Target, the damage-inducible protein DinB from Paenibacillus: MDIAFELIESMLVKFRSEKKWTLQALEQLSEEDITSSPTTDSIANLVAHISGAVHSRIETILLDIPDTRDREREFEKGLEMSKEQAIKMTRDAFDIIIQYLERLQSNPELLMTQPFLNLPTLTYSQVNNETTALNLMIAMVREVHYHTGQIIYAAKMRKGQLVWQYD

Starting design, a 69-residue minibinder: SDILEKLDELEELLKKFDGFDIDIAEKIFDLMDQIGDFFAYEVDPSDEEVAEELEEYFDRMGRIIKRLQ

Modelled complex:
């Protein structure tokens, strides 16, 4: 129990920090920077993909919210997304993660005992070999970490050095 | 090289993680936090050595994510 609580606290610190850095990076971009694609994926694609992964793993599997994810759209070349939409989608995705973890703070045992309530048909591979909320959250930590790294790197490629607000 | 050393350790921990070992999970989180700090504070895309290391990092990490999907 104490270890589970400590892990939840550590994940909250990590996701709150990534939320802050990712939103600050997006705020410094132009509208063109969101949709431009000097690599195979645009920042719009990365934002849509994070949002979809959070929906599948947390909202659908853990919270039994109906699956509305369109995974193919997340990788669509030329995906249209305004800066305002990118910021909102990113903030909402992190808030879903953070609010779920905050709920677990009073019941840390759920990290090991939370039942999987729904399996989205399009994201089966994303929950592969995962039988607990802990394992699923490790997969979520891993995927969000990877894609926020891509967003920060892509933002620096477009704008050079970014300005960080420490609070 | 420091980021790739952290990735090496992360890969080893991910291979060992059985879904129930909380101590391994905590080590994974710590490494990811260190990598996150690197992206926020250290990364400079105009540095060719950093760019090459990050290309390798993204390639390897991307394969880990896809293999586990």
């Amino acid at each position: 129990m104490d270890i589970a609580f400590e892990l939840i606290e550590s994940m909250l610190v990590k996701f709150r920090s990534e939320k802050k850095w990712t939103l600050q990076a997006l705020e410094q971009l132009s509208e063109e920077d969101i949709t431009s694609s000097p690599t195979t994926d645009s920042i719009a694609n990365l934002v849509a993909h994070i949002s979809g992964a959070v929906h599948s793993r947390i909202e659908t599997i853990l919270l039994d919210i109906p699956d509305t994810r369109d995974r193919e759209r997340e990788f669509e070349k030329g995906l249209e997304m305004s800066k305002e939409q990118a910021i909102k989608m990113t903030r909402d995705a992190f808030d879903i993660i953070i609010q779920y973890l905050e709920r677990l703070q009073s019941n840390p045992e759920l990290l090991m005992t939370q039942p999987f309530l729904n399996l989205p048909t399009l994201t089966y591979s994303q929950v592969n070999n995962e039988t607990t909320a802990l394992n699923l959250m490790i997969a979520m930590v891993r995927e969000v970490h990877y894609h926020t790294g891509q967003i920060i790197y892509a933002a620096k490629m477009r704008k050079g050095q970014l300005v960080w607000q420490y609070d | 090289s420091d980021i790739l050393e952290k990735l090496d350790e992360l890969e080893e921990l991910l291979k060992k993680f059985d879904g129930f070992d909380i101590d391994i999970a905590e080590k994974i989180f710590d490494l990811m936090d260190q990598i996150g700090d690197f992206f926020a504070y250290e990364v400079d895309p105009s540095d060719e050595e950093v760019a090459e290391e990050l290309e390798e990092y993204f390639d390897r990490m991307g394969r880990i994510i896809k293999r586990l999907q």

The site is mostly helical. The binder's helix 2 runs from target I3 and L7 to target K156 and W164, helix 3 lies along target R142, Y146 and Y153, and helix 1 touches target R142. All structures and binding effects here are computed; none is measured.

The first candidate, M61->N in helix 3, leaves predicted binding about the same. Asparagine rests against target Y146 as methionine does, so this contact seems to tolerate a smaller, polar side chain. The mutation is not kept.

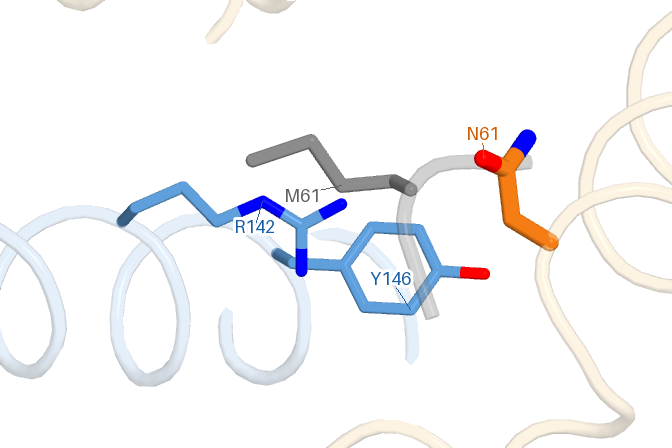
M61->N beside target R142 and Y146, with the old side chain gray, the new one orange and target residues blue. Only one of the repeated predictions is pictured each time, with dashes for its possible hydrogen bonds; some don't hold up in repeat predictions, and the text doesn't count them.

L14->K, in helix 1, is predicted to bind more weakly. Both side chains lie against target R142, but lysine brings a positive charge close to the arginine, and repulsion is the likely cost.

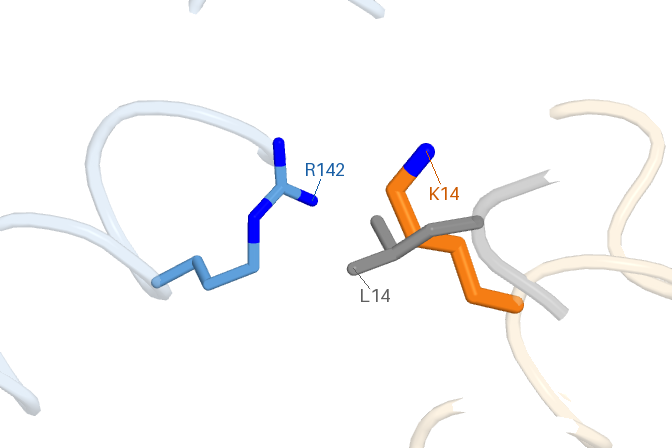
L14->K next to target R142.

In the loop after helix 2, P45->W is predicted to destabilize the complex severely. Proline fits against target Y153, K156 and M157. Tryptophan may be too bulky or may alter the turn, but the variant cannot be placed reliably, so its contacts are unknown.

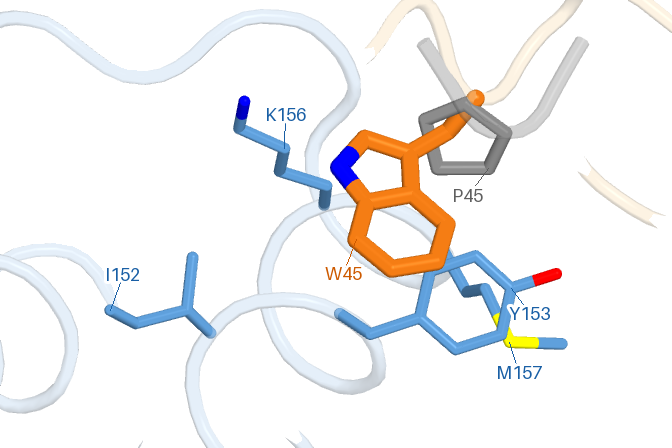
P45->W overlaid on the earlier pose, with target I152, Y153, K156 and M157.

Pairing F17->V in the first loop with F58->L in helix 3 is computed to be highly unfavorable. Binder F17 originally covers target I138, and binder F58 sits among target Y146, G149, Q150 and Y153. Shrinking both plausibly removes needed packing, though there is no dependable model of the complex to check.

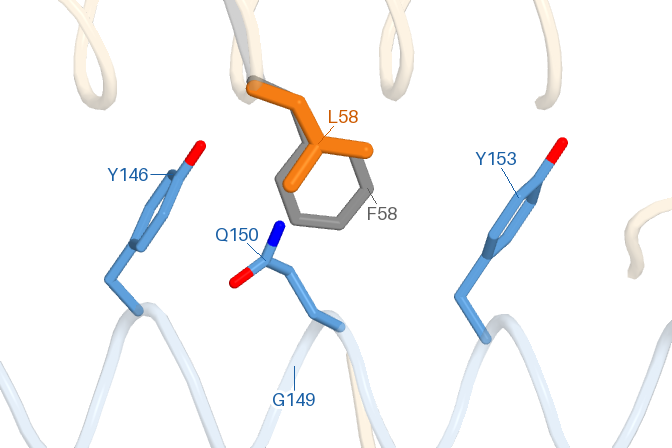
F58->L with target Y146, G149, Q150 and Y153.

A51->L with Y57->P, both in helix 3, greatly underperforms in silico. Leucine reaches target Y153 and M157, but proline gives up the tyrosine's hydrogen bond to target H145 and may distort the helix. Binder M32 and I35 also lose their packing on that histidine.

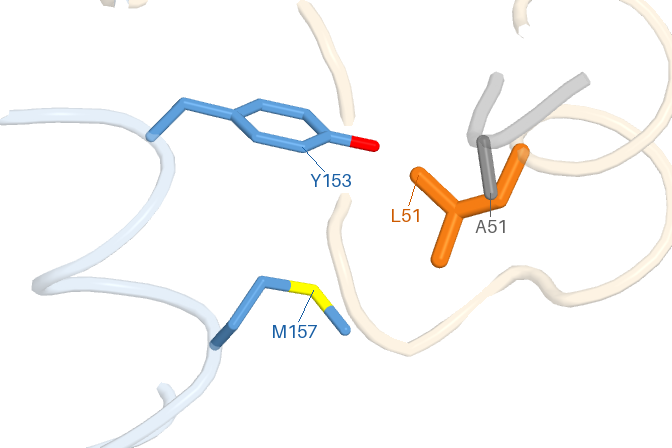
A51->L near target Y153 and M157.

The candidate carrying G62->V in helix 3 and Q69->I at the C-terminus is predicted to bind far worse. Valine adds packing against target Y146, while the terminal residue goes from grazing target S125, Q126 and E143 to grazing target A53, R71 and Y124. These contacts do not explain so large a loss.

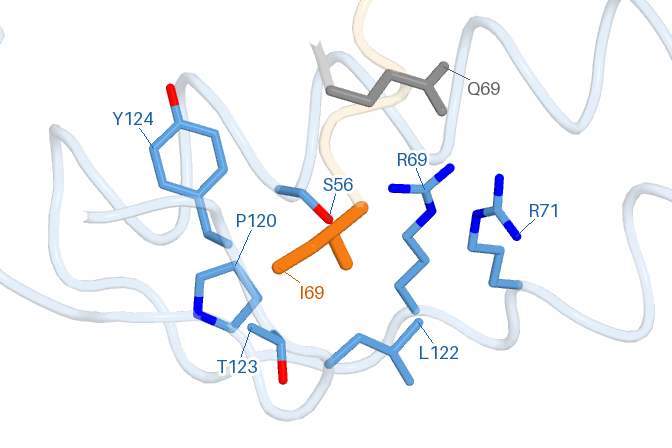
Q69->I with target residues including R71 and Y124.

V43->E in the second loop, together with L54->F in helix 3, is predicted to destabilize the complex strongly. Valine lies against target Y153 and K156 and shares a backbone hydrogen bond with the latter, whereas glutamate holds no lasting contact. Phenylalanine stays on target Y153. The loosened loop is a plausible cause, but either mutation could contribute.

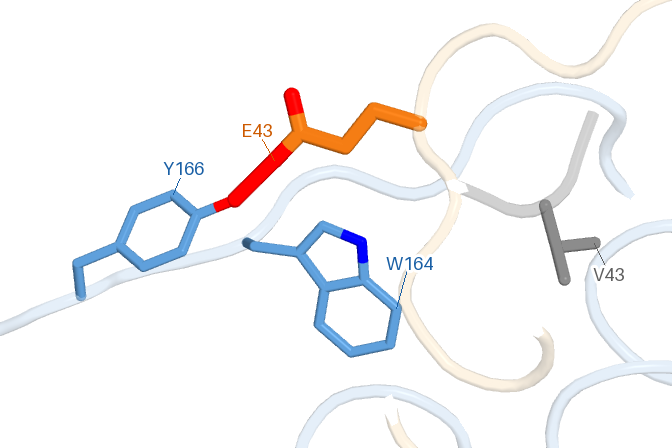
V43->E with target W164 and Y166.

Much weaker binding is predicted for F29->N in helix 2 combined with F58->V. Asparagine trades the ring's packing on target S10, M11, I138 and V141 for contact with target L7 and hydrogen bonds to target S10 and K14. Valine retains only the backbone hydrogen bond to target Y146. The new polar contacts apparently cannot make up for the missing rings.

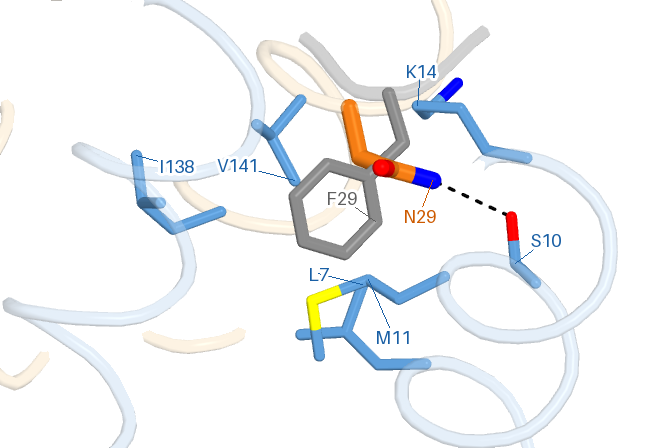
F29->N among target L7, S10, M11, K14, I138 and V141.

Within helix 3, A51->I plus F58->V is computed to be very unfavorable. Isoleucine, like alanine, only brushes target Y153, and valine hardly reaches target Y146. Losing the broad contact of binder F58 is a reasonable explanation, although it is not tested alone.

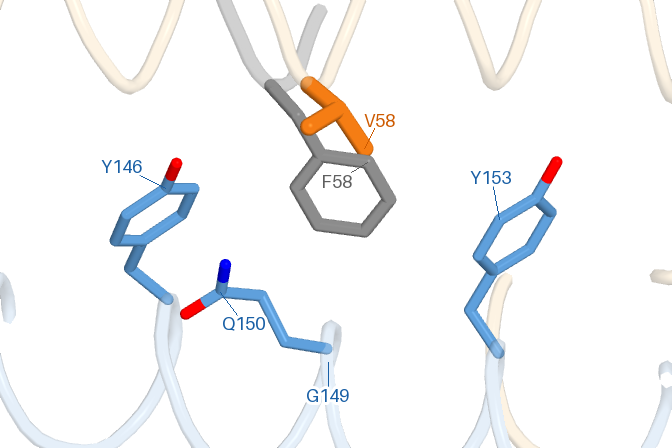
F58->V facing target Y146, G149, Q150 and Y153.

F20->Y in the first loop, with F39->I in helix 2, is predicted to bind much more tightly. Tyrosine keeps the contact with target M112 and adds target T132. Isoleucine preserves the packing on target G149 and the backbone hydrogen bond to target K156, while shifting from target Y153 toward I152. Binder I22, D23 and A25 gain contacts too, suggesting that helix 2 seats better, though the credit cannot be divided. Both mutations are carried forward in the best design so far.

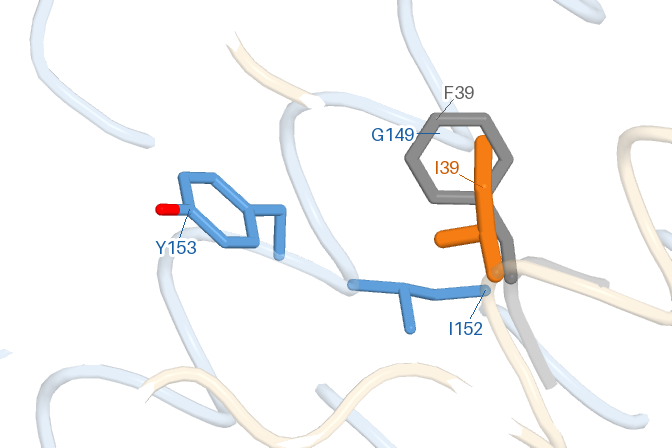
F39->I with target G149, I152 and Y153.

Against this new background, D21->Y in the first loop with L54->M underperforms by a wide margin in silico. Aspartate scarcely meets target L134, whereas tyrosine lies on target I3 and L7; methionine remains on target Y153. However, binder F17 leaves target L134 and N135, and binder L14 leaves target R142, so the added packing may come at the expense of existing contacts.

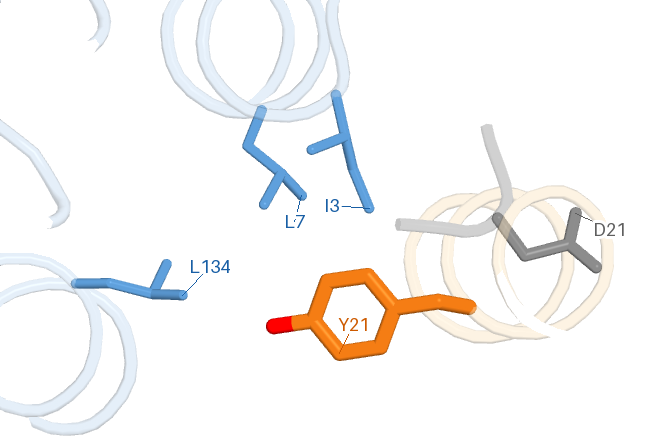
D21->Y with target I3, L7 and L134.

G36->Y, in helix 2, is predicted to stabilize the complex. Glycine makes only glancing contact with target H145. Tyrosine reaches in among target E18, W21, T148 and I152, hydrogen bonding to the backbone of target E18 and T22 and to the T22 side chain. The ring appears to fill vacant space between target helices, and this candidate becomes the best design so far.

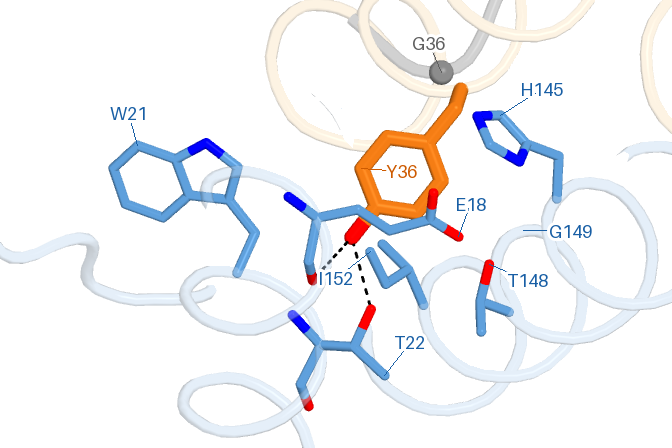
G36->Y among target E18, W21, T22, H145, T148 and I152.

Near the end of helix 2, A40->V is computed to be neutral. Valine keeps the backbone hydrogen bonds to target K156 and W164 and adds packing on target W21 and W164. Binder Y36 loses its contact with target W21, perhaps cancelling the gain, and alanine stays.

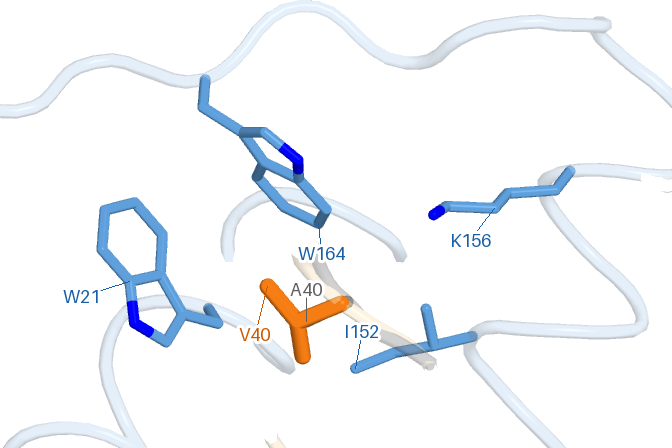
A40->V with target W21, I152, K156 and W164.

At the start of helix 2, I22->N is predicted to bind far more weakly. Isoleucine covers a nonpolar patch formed by target I3, A4, L7 and M112, which asparagine abandons for a hydrogen bond to target E6. Neighboring binder F17 and G19 lose contacts as well. This end of the helix seems to need a hydrophobic anchor.

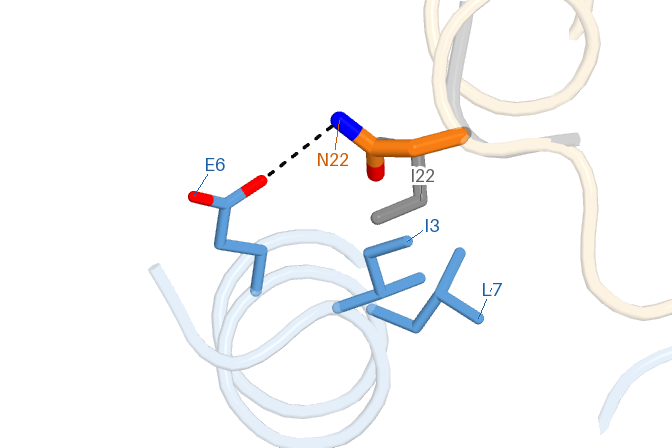
I22->N near target I3, E6 and L7.

Y36->F and Y41->F, both in helix 2, together perform on par with the best design so far in silico. The hydrogen bonds to target E18, T22 and W21 disappear, but binder F36 occupies the same pocket, and binder F41 stays on target W21 while exchanging target Y166 for W164. Ring packing therefore seems to matter more than the hydroxyls. Both tyrosines are retained.

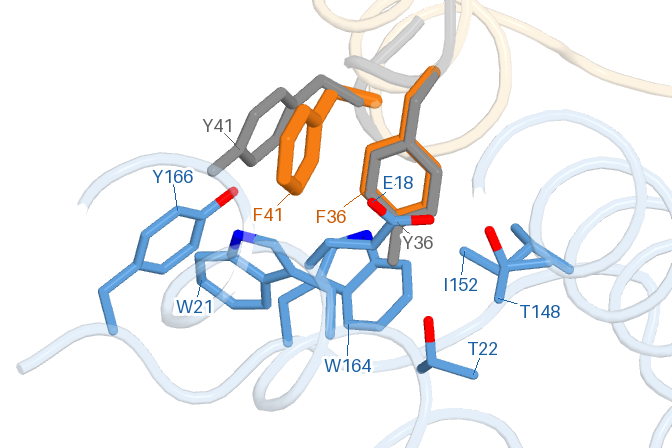
Y36->F and Y41->F with target E18, W21, T22, T148, I152, W164 and Y166.

Combining E42->S at the end of helix 2 with F58->Y is computed to be strongly unfavorable. Binder position 42 only skims target K156 either way. Tyrosine hydrogen bonds to the backbone of target G149 and Q150, while binder E55 loses its packing and hydrogen bond with target Y153. The hydroxyl may crowd a snug site, but the serine could also weaken its helix.

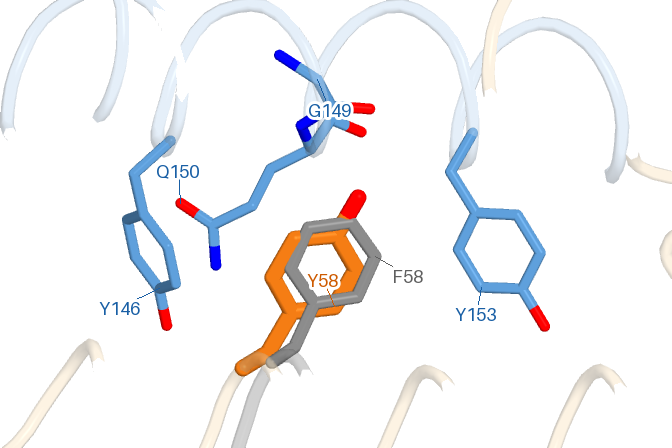
F58->Y against target Y146, G149, Q150 and Y153.

Predicted binding is essentially unchanged by E26->V in helix 2. Valine keeps the contact with target L7 and adds target I3. Farther along, binder Y36 loses hydrogen bonds to target E18 and T22 and moves from target W21 toward K14 and H145. These changes may balance, and glutamate is kept.

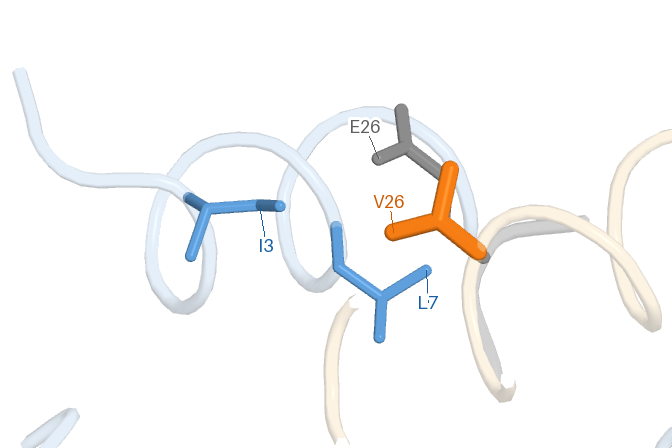
E26->V beside target I3 and L7.

On its own, L54->F is predicted to bind worse. Either side chain meets target Y153, but with phenylalanine present, binder E55 no longer rests on or hydrogen bonds to that tyrosine. The larger ring may displace its neighbor.

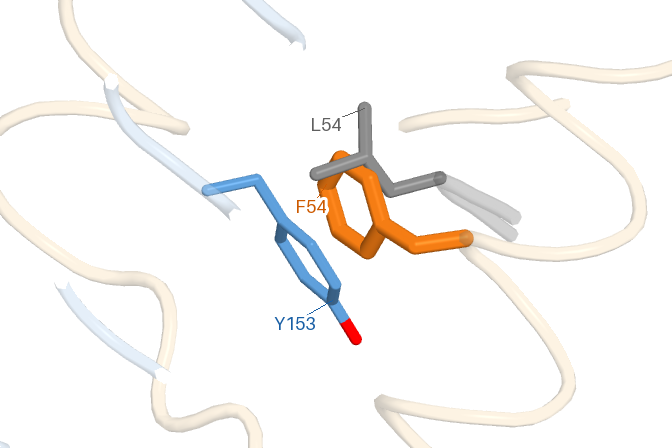
L54->F next to target Y153.

The best design overall carries F20->Y, G36->Y and F39->I and is predicted to bind far better than the start, with a confidently modelled interface: SDILEKLDELEELLKKFDGYDIDIAEKIFDLMDQIYDFIAYEVDPSDEEVAEELEEYFDRMGRIIKRLQ

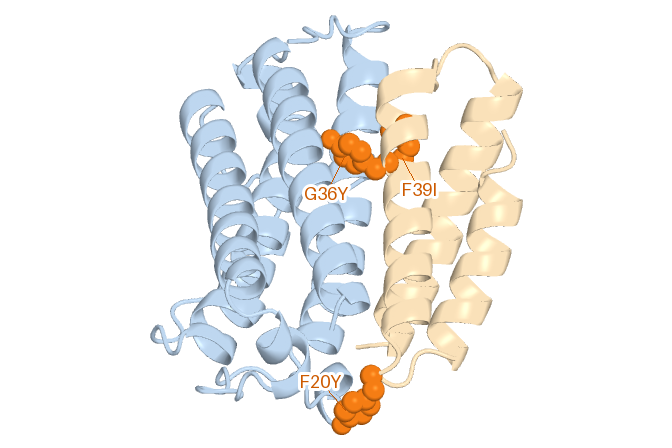
The final complex, with the target pale blue, the binder pale orange and the side chains from F20->Y, G36->Y and F39->I as orange spheres.

For this target, the predictions favor nonpolar packing along the length of the binder's helix 2. The clearest evidence is for a hydrophobic side chain at binder position 22, against target I3, A4, L7 and M112, and an aromatic ring at position 36, between target W21 and I152, where the hydroxyl appears optional. Binder Y20 and I39 are favored as a pair. Around target Y153, proline is preferred to tryptophan at binder position 45, and leucine to phenylalanine at 54. Binder F29, V43 and F58 also look worth preserving, although that evidence comes only from paired mutations.

Binder positions 26, 40, 41 and 61 tolerate the replacements tried, with no computed gain. The predictions disfavor a positive charge at binder position 14 beside target R142, a small polar residue at 22, and probably proline within helix 3. They also give little reward for new packing or hydrogen bonds when established contacts are lost in exchange.